The target is ferredoxin.

Target sequence: MSTATLQNTKWQSCIDACMRCAEACEFCATSDLREQDVKMMATCAQINRECAVVCWTSASLMSMDSQFAKQFCRLCADICDACAQECDRHNVDHCKRCAQACRSCAEECRRMAR

Starting binder: SKEETIAYPYSLARAKAKITKMAAERGWPELAKVLAKMWYNDYENELRRLKNEGKLTQEDFDFFMEEIKELLKEYL

All structures here are predictions, and every effect on binding is judged from those computed complexes rather than measured.

Tyr8Phe + Glu30Ala + Leu35Arg is expected to be a much weaker binder than the starting design, which remains the reference. No reliable complex is predicted for the mutant. In the reference, Tyr8 on the binder's first helix only grazes the target's Glu26 and Arg49, while Glu30 and Leu35 on the second helix rest against the target's Phe68 and Phe72, respectively. Putting a charge against Phe72 is a plausible cause, though the three mutations cannot be separated.

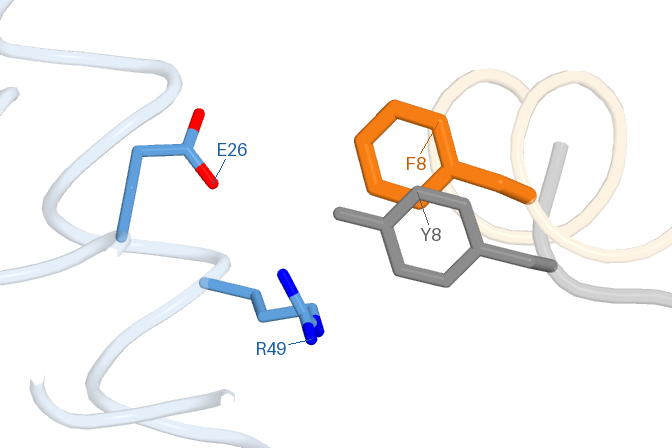
Tyr8Phe overlaid on the reference pose near the target's Glu26 and Arg49, with the old side chain gray, the new one orange and target residues blue. These views use one predicted model apiece and draw its polar contacts as dashes; only those that persist from model to model count as bonds in the text.

With Leu12Val + Glu30Asn, the modelled interaction gets stronger, and this mutant becomes the reference. Both new side chains keep their target partners, Val12 against Arg49 and Asn30 against Phe68. The gains lie elsewhere: the binder's Ala15 and Ile19 now meet the target's Glu50, and its Arg26 meets the target's Leu75. Perhaps the smaller side chains let the first helix settle closer.

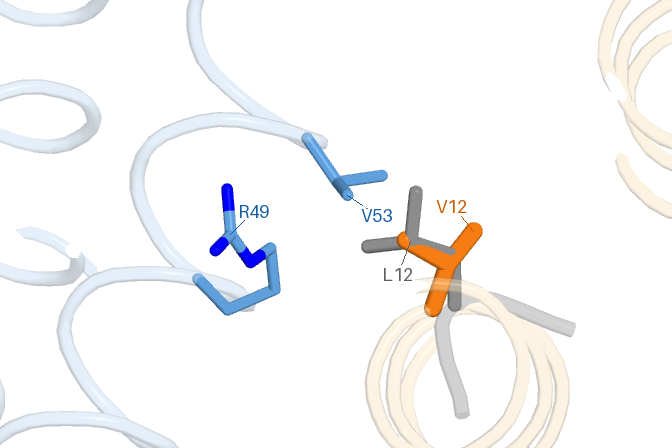
Leu12Val with the target's Arg49 and Val53.

Trp28Ser + Met38Leu + Trp39Ile makes the modelled interaction far weaker, leaving no trustworthy pose. In the reference, Trp28 in the binder's loop lies against the target's Gln71. Trp39 on the second helix covers the target's Val53, Thr57 and Phe72 and hydrogen-bonds to Thr57, which the binder's Met38 only brushes. Removing two large rings probably costs too much packing surface.

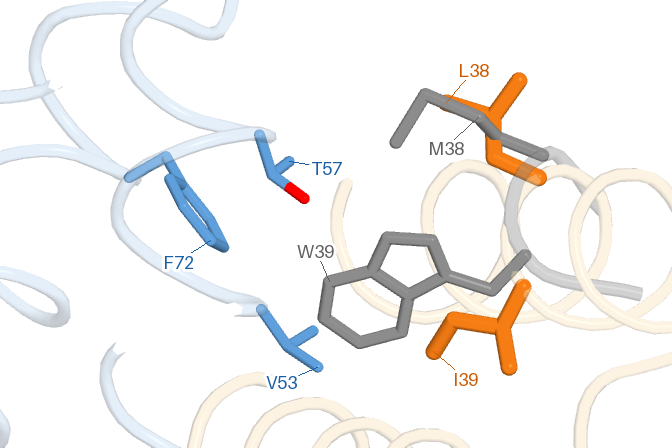
Trp39Ile and Met38Leu overlaid on the reference pose, with the target's Val53, Thr57 and Phe72.

For Ser11Asn + Val12Leu, the expectation is a much weaker binder. Ser11 makes a backbone hydrogen bond with the target's Gln46, whereas Asn11 finds no lasting partner. Leu12 gives up the target's Arg49 and only skims its Val53. The binder's Tyr8, Ile19 and Arg26 each lose a contact too, suggesting that the first helix sits less snugly along its length.

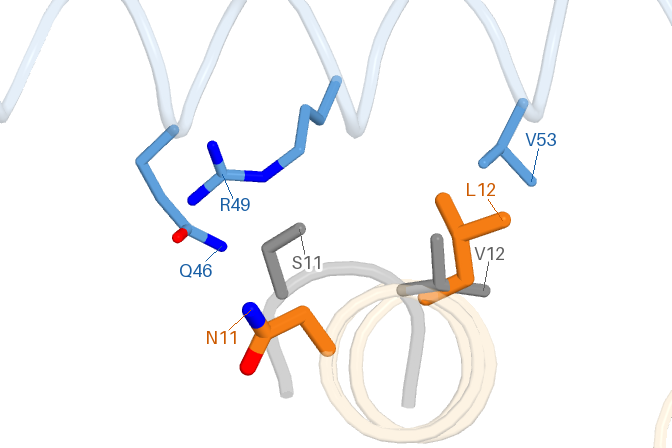
Val12Leu and Ser11Asn with the target's Gln46, Arg49 and Val53.

Ser11Ile + Arg14Gln + Leu31Val is expected to bind far more weakly. With no dependable pose, only the old contacts can guide us. Ser11 has its hydrogen bond to the target's Gln46, which the binder's Arg14 hardly reaches. Leu31 nestles among the target's Phe68, Gln71 and Phe72, and a shorter valine, also less comfortable in a helix, may fill that spot poorly.

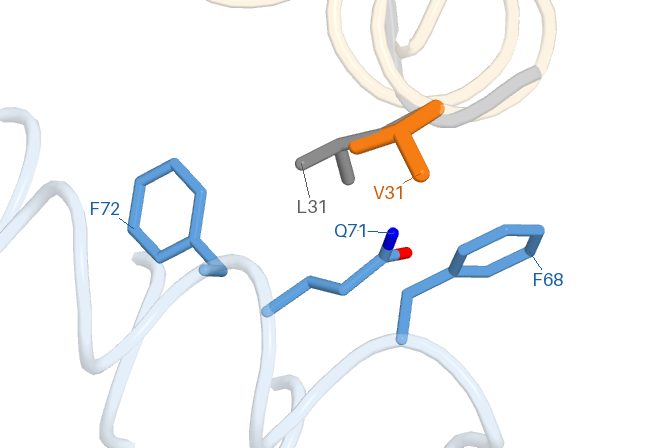
Leu31Val overlaid on the reference pose, with the target's Phe68, Gln71 and Phe72.

Under Ser11Tyr + Val12Leu + Ala15Thr, the modelled interaction weakens. Tyr11 trades the hydrogen bond with the target's Gln46 for packing against its Arg49, and Leu12 again slips off Arg49. Thr15 adds the target's Val53 to alanine's contact with Glu50, but the binder's Tyr8 loses Arg49 and its Ile19 loses Glu50. The added bulk may hold the helix away from the surface.

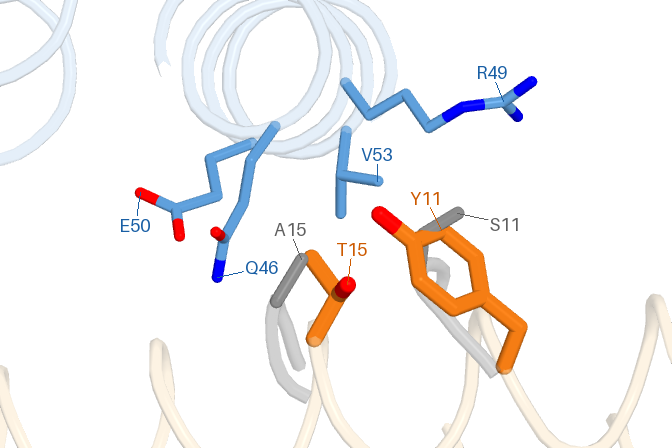
Ala15Thr and Ser11Tyr with the target's Gln46, Arg49, Glu50 and Val53.

Val12Gln + Ile19Tyr + Arg26Trp gives a far weaker modelled interaction, and the binder cannot be placed with confidence. Ile19 sits centrally in the reference, touching the target's Glu50, Val53, Val54, Leu75 and Ile79, where a tyrosine may not fit. Tryptophan also cannot reproduce Arg26's salt bridge to the target's Asp78, and glutamine brings a polar group to where Val12 meets the target's Arg49.

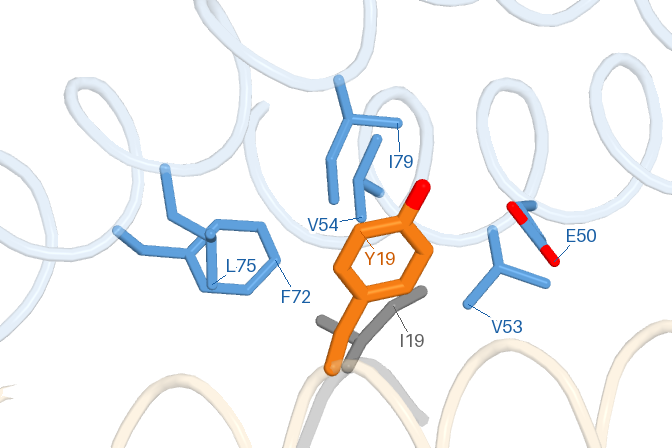
Ile19Tyr overlaid on the reference pose, with the target's Glu50, Val53, Val54, Phe72, Leu75 and Ile79.

Lys18Asn + Trp28Asn + Leu31Asp is expected to be a much weaker binder, with no credible complex predicted. The mutations remove Lys18's salt bridge to the target's Glu50, take the Trp28 ring off the target's Gln71, and swap leucine for a carboxylate beside the target's Phe68 and Phe72. Burying a charge against those rings would be costly, but any of the three could contribute.

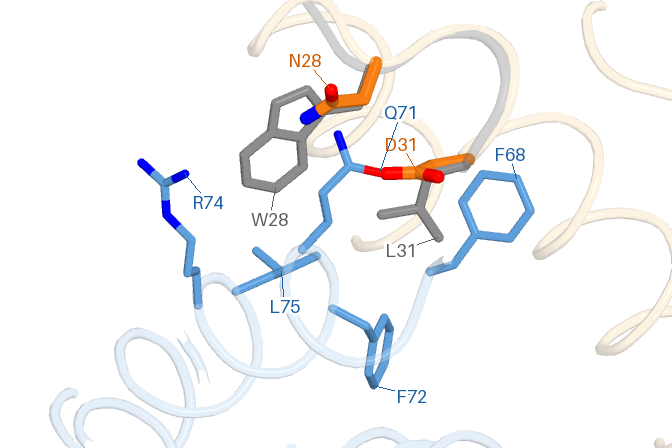
Leu31Asp and Trp28Asn overlaid on the reference pose, with the target's Phe68, Gln71, Phe72, Arg74 and Leu75.

With Glu4Asp + Ser11Asn + Arg26Tyr, the modelled interaction gets weaker. Binder position 4 has no steady partner before or after, and Asn11 again loses the target's Gln46. Tyr26 still lies against the target's Leu75, but offers its Asp78 a neutral hydrogen bond in place of a salt bridge, probably a poorer match. The binder's Val12 and Ile19 each shed a contact as well.

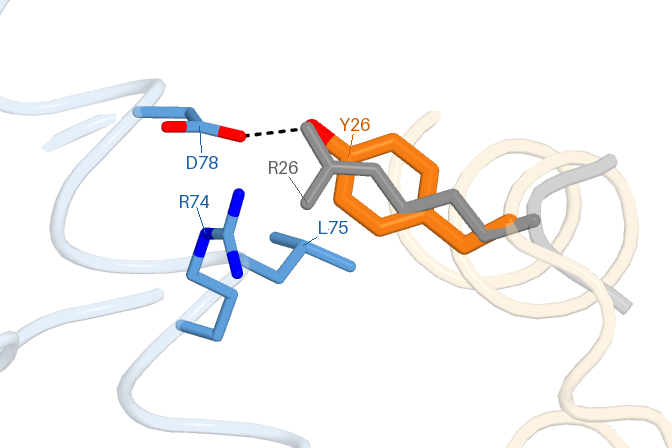
Arg26Tyr with the target's Arg74, Leu75 and Asp78.

Val12Glu + Lys16Ser + Ala23Phe is expected to be a far weaker binder, and its pose is unresolved. Val12 rests on the target's Arg49 in the reference, while Lys16 and Ala23 only just reach the target's Val53 and Leu75, respectively. Glutamate might seem a natural partner for Arg49, but it does not rescue this combination. A phenylalanine in alanine's small space could crowd the interface or the binder's own fold.

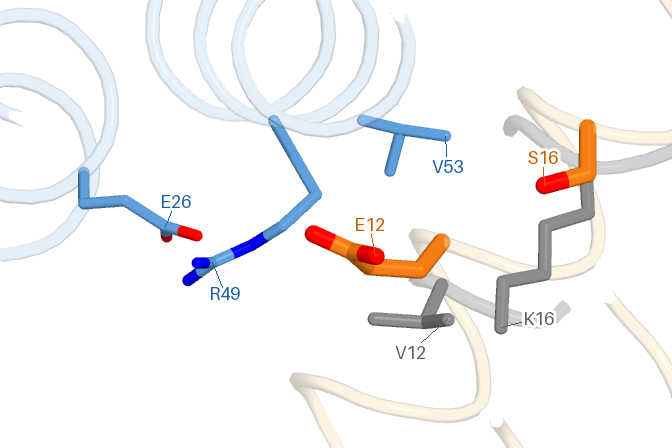
Val12Glu and Lys16Ser overlaid on the reference pose, with the target's Glu26, Arg49 and Val53.

Lys16Tyr + Asn30Glu + Trp39Phe strengthens the modelled interaction and is carried forward as the reference. Tyr16 lies against the target's Val53, which lysine only grazed, and a ring plausibly covers that nonpolar side chain better. Phe39 keeps the target's Val53 and Thr57, while losing Phe72 and the hydrogen bond to Thr57, so that bond appears dispensable. The restored Glu30 stays on the target's Phe68. Elsewhere, the binder's Ser11 gains another hydrogen bond to the target's Gln46, and its Ile19 leaves the target's Glu50.

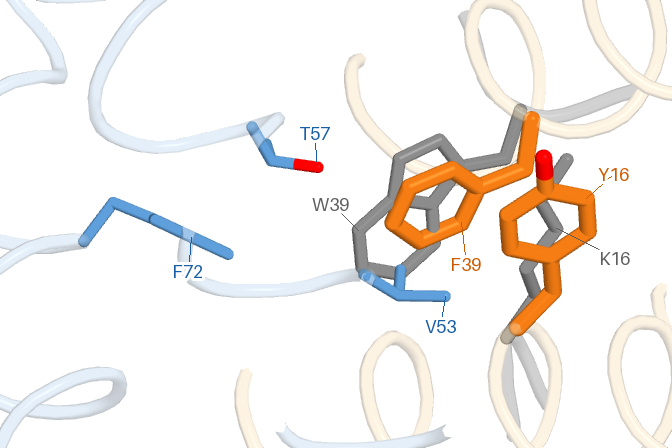
Trp39Phe and Lys16Tyr with the target's Val53, Thr57 and Phe72.

For Tyr16Phe + Arg26Lys + Leu31Phe, the modelled interaction gets much weaker. Phe16 preserves the contact with the target's Val53. Lys26 keeps the positive charge but scarcely reaches the target's Leu75 and Asp78, and the salt bridge is gone, so arginine's length and broad tip may matter. Phe31 adds the target's Leu61 to Phe68 and Phe72, yet the binder's neighbouring Glu30 comes off Phe68, possibly displaced by the larger ring.

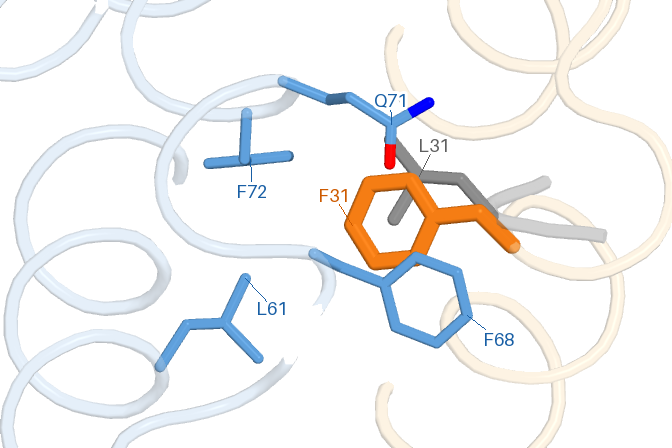
Leu31Phe with the target's Leu61, Phe68, Gln71 and Phe72.

Pro9Ala + Ser11Asn + Val12Leu is expected to be a stronger binder and takes over as the reference. Asn11 keeps the backbone hydrogen bond with the target's Gln46 and packs against both Gln46 and Arg49, and Leu12 stays on Arg49. The binder's Glu4 and Ala7 now reach the target's Leu33, although its Leu31 loses the target's Phe72. Position 9 has no steady target contact, but replacing proline may regularize the first helix and bring its beginning onto the target. That could explain why Ser11Asn + Val12Leu fared so badly before, though binder positions 16, 30 and 39 have also changed since then.

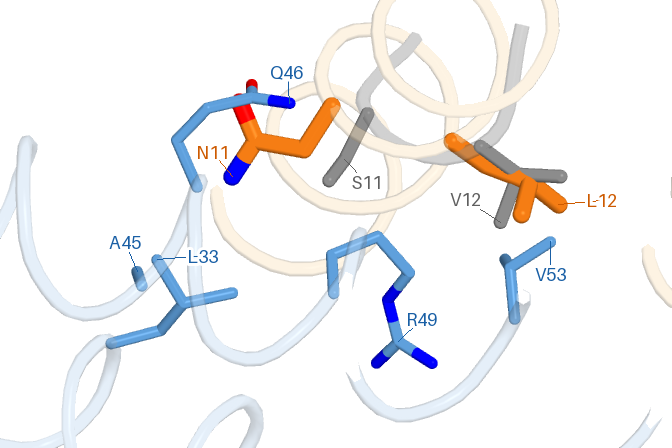
Ser11Asn and Val12Leu with the target's Leu33, Ala45, Gln46, Arg49 and Val53.

Leu12Asn + Arg26Trp + Trp28Glu leaves the modelled interaction far weaker. Asn12 still touches the target's Arg49. Trp26 lies against the target's Arg74 and Leu75 but forfeits the Asp78 salt bridge, and Glu28 hardly reaches the target's Gln71. The binder's Ile19 regains the target's Glu50, while its Glu4 and Glu30 lose the target's Leu33 and Phe68. A new ring at position 26 does not seem to make up for the lost charge pair and loop tryptophan.

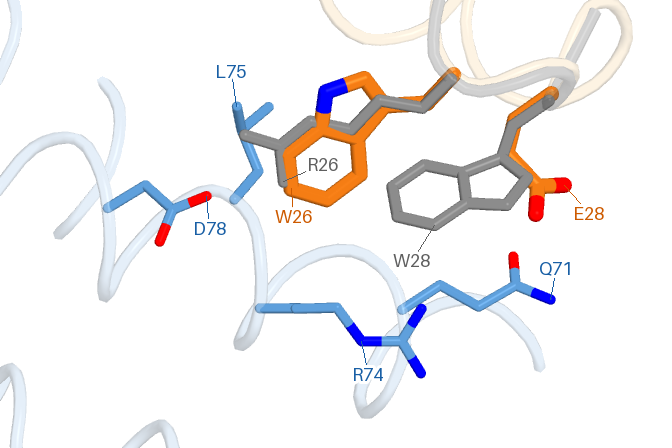
Arg26Trp and Trp28Glu with the target's Gln71, Arg74, Leu75 and Asp78.

Glu4Ile + Ala15Phe is expected to be a much weaker binder. Glu4 lies against the target's Leu33 and Arg34 and forms a salt bridge with the latter, all of which isoleucine loses. Phe15 touches the target's Arg49 and Glu50 just as alanine does, but the binder's Ala7 and Tyr8 lose their packing and Asn11 its backbone hydrogen bond. Meanwhile, Leu31 and Met38 on the second helix gain contacts. The binder seems to tilt, whether from the lost anchor or from the ring acting as a wedge.

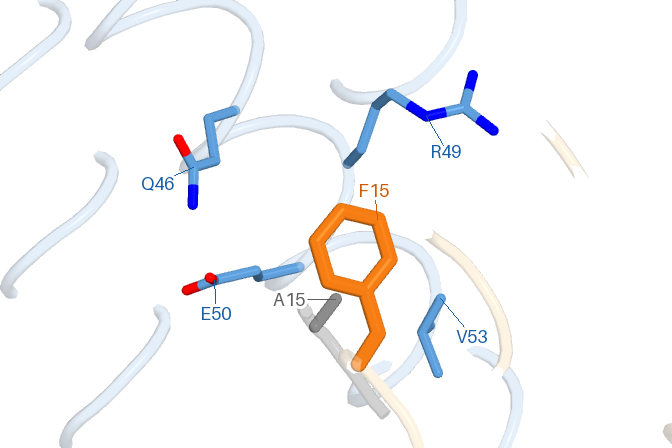
Ala15Phe with the target's Gln46, Arg49, Glu50 and Val53.

With Asn11Ser + Tyr16Lys + Ile19Val, the modelled interaction is essentially unchanged, and the reference stands. Ser11 loses the target's Gln46 and only brushes Arg49. Lys16 keeps the target's Val53, while Val19 leaves it but holds Val54 and Phe72. The binder's Glu4 and Ala7 disengage, and its Leu31 and Phe39 recover the target's Phe72 and Thr57. Those gains may offset the losses, though the contacts do not fully explain the tie.

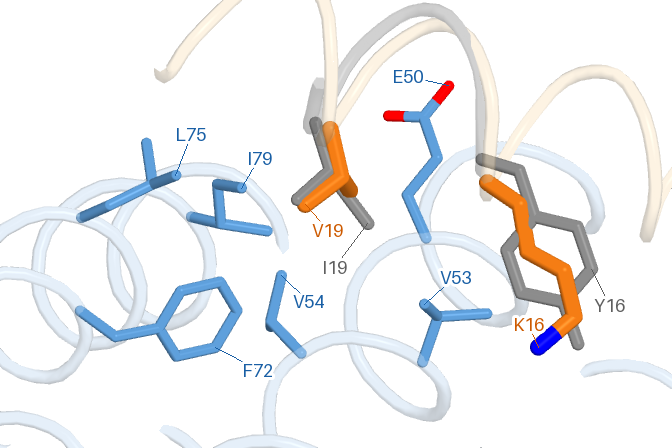
Ile19Val and Tyr16Lys with the target's Glu50, Val53, Val54, Phe72, Leu75 and Ile79.

The best design overall differs from the start by Pro9Ala + Ser11Asn + Lys16Tyr + Trp39Phe. It has a confidently predicted interface and is expected to be a much stronger binder than the starting design.

Final binder: SKEETIAYAYNLARAYAKITKMAAERGWPELAKVLAKMFYNDYENELRRLKNEGKLTQEDFDFFMEEIKELLKEYL

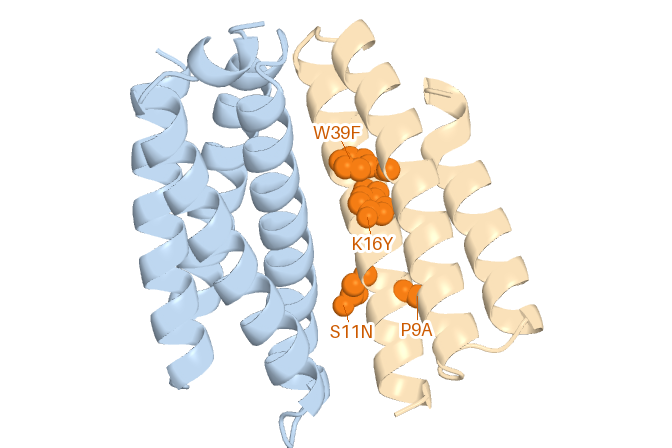
The final complex, with the target pale blue, the binder pale orange and the side chains that differ from the start as orange spheres.

Taken together, the predictions favor nonpolar cover for the target's Val53, Val54, Phe68, Phe72, Leu75 and Ile79. The binder supplies it through isoleucine or valine at 19, Met22, Leu31, Val34, Leu35 and an aromatic ring at 39, with tyrosine well accommodated at 16 and the loop's Trp28 against the target's Gln71. Around this core, they favor keeping three charge pairs: binder Arg26 with target Asp78, binder Lys18 with target Glu50 and, less essentially, binder Glu4 with target Arg34. Along the target's Gln46, Arg49 and Glu50, the preferred binder residues are serine or asparagine at 11, valine or leucine at 12 and alanine at 15. The Asn11 and Leu12 pair does well in the later background, where alanine replaces Pro9.

The predictions argue against extra bulk at binder positions 15, 19 and 23, polar side chains at 12, charges at 31 or 35, and any of the tested replacements for Arg26, Trp28 or Leu31. Since every mutant carries several mutations, these preferences are inferences from combinations.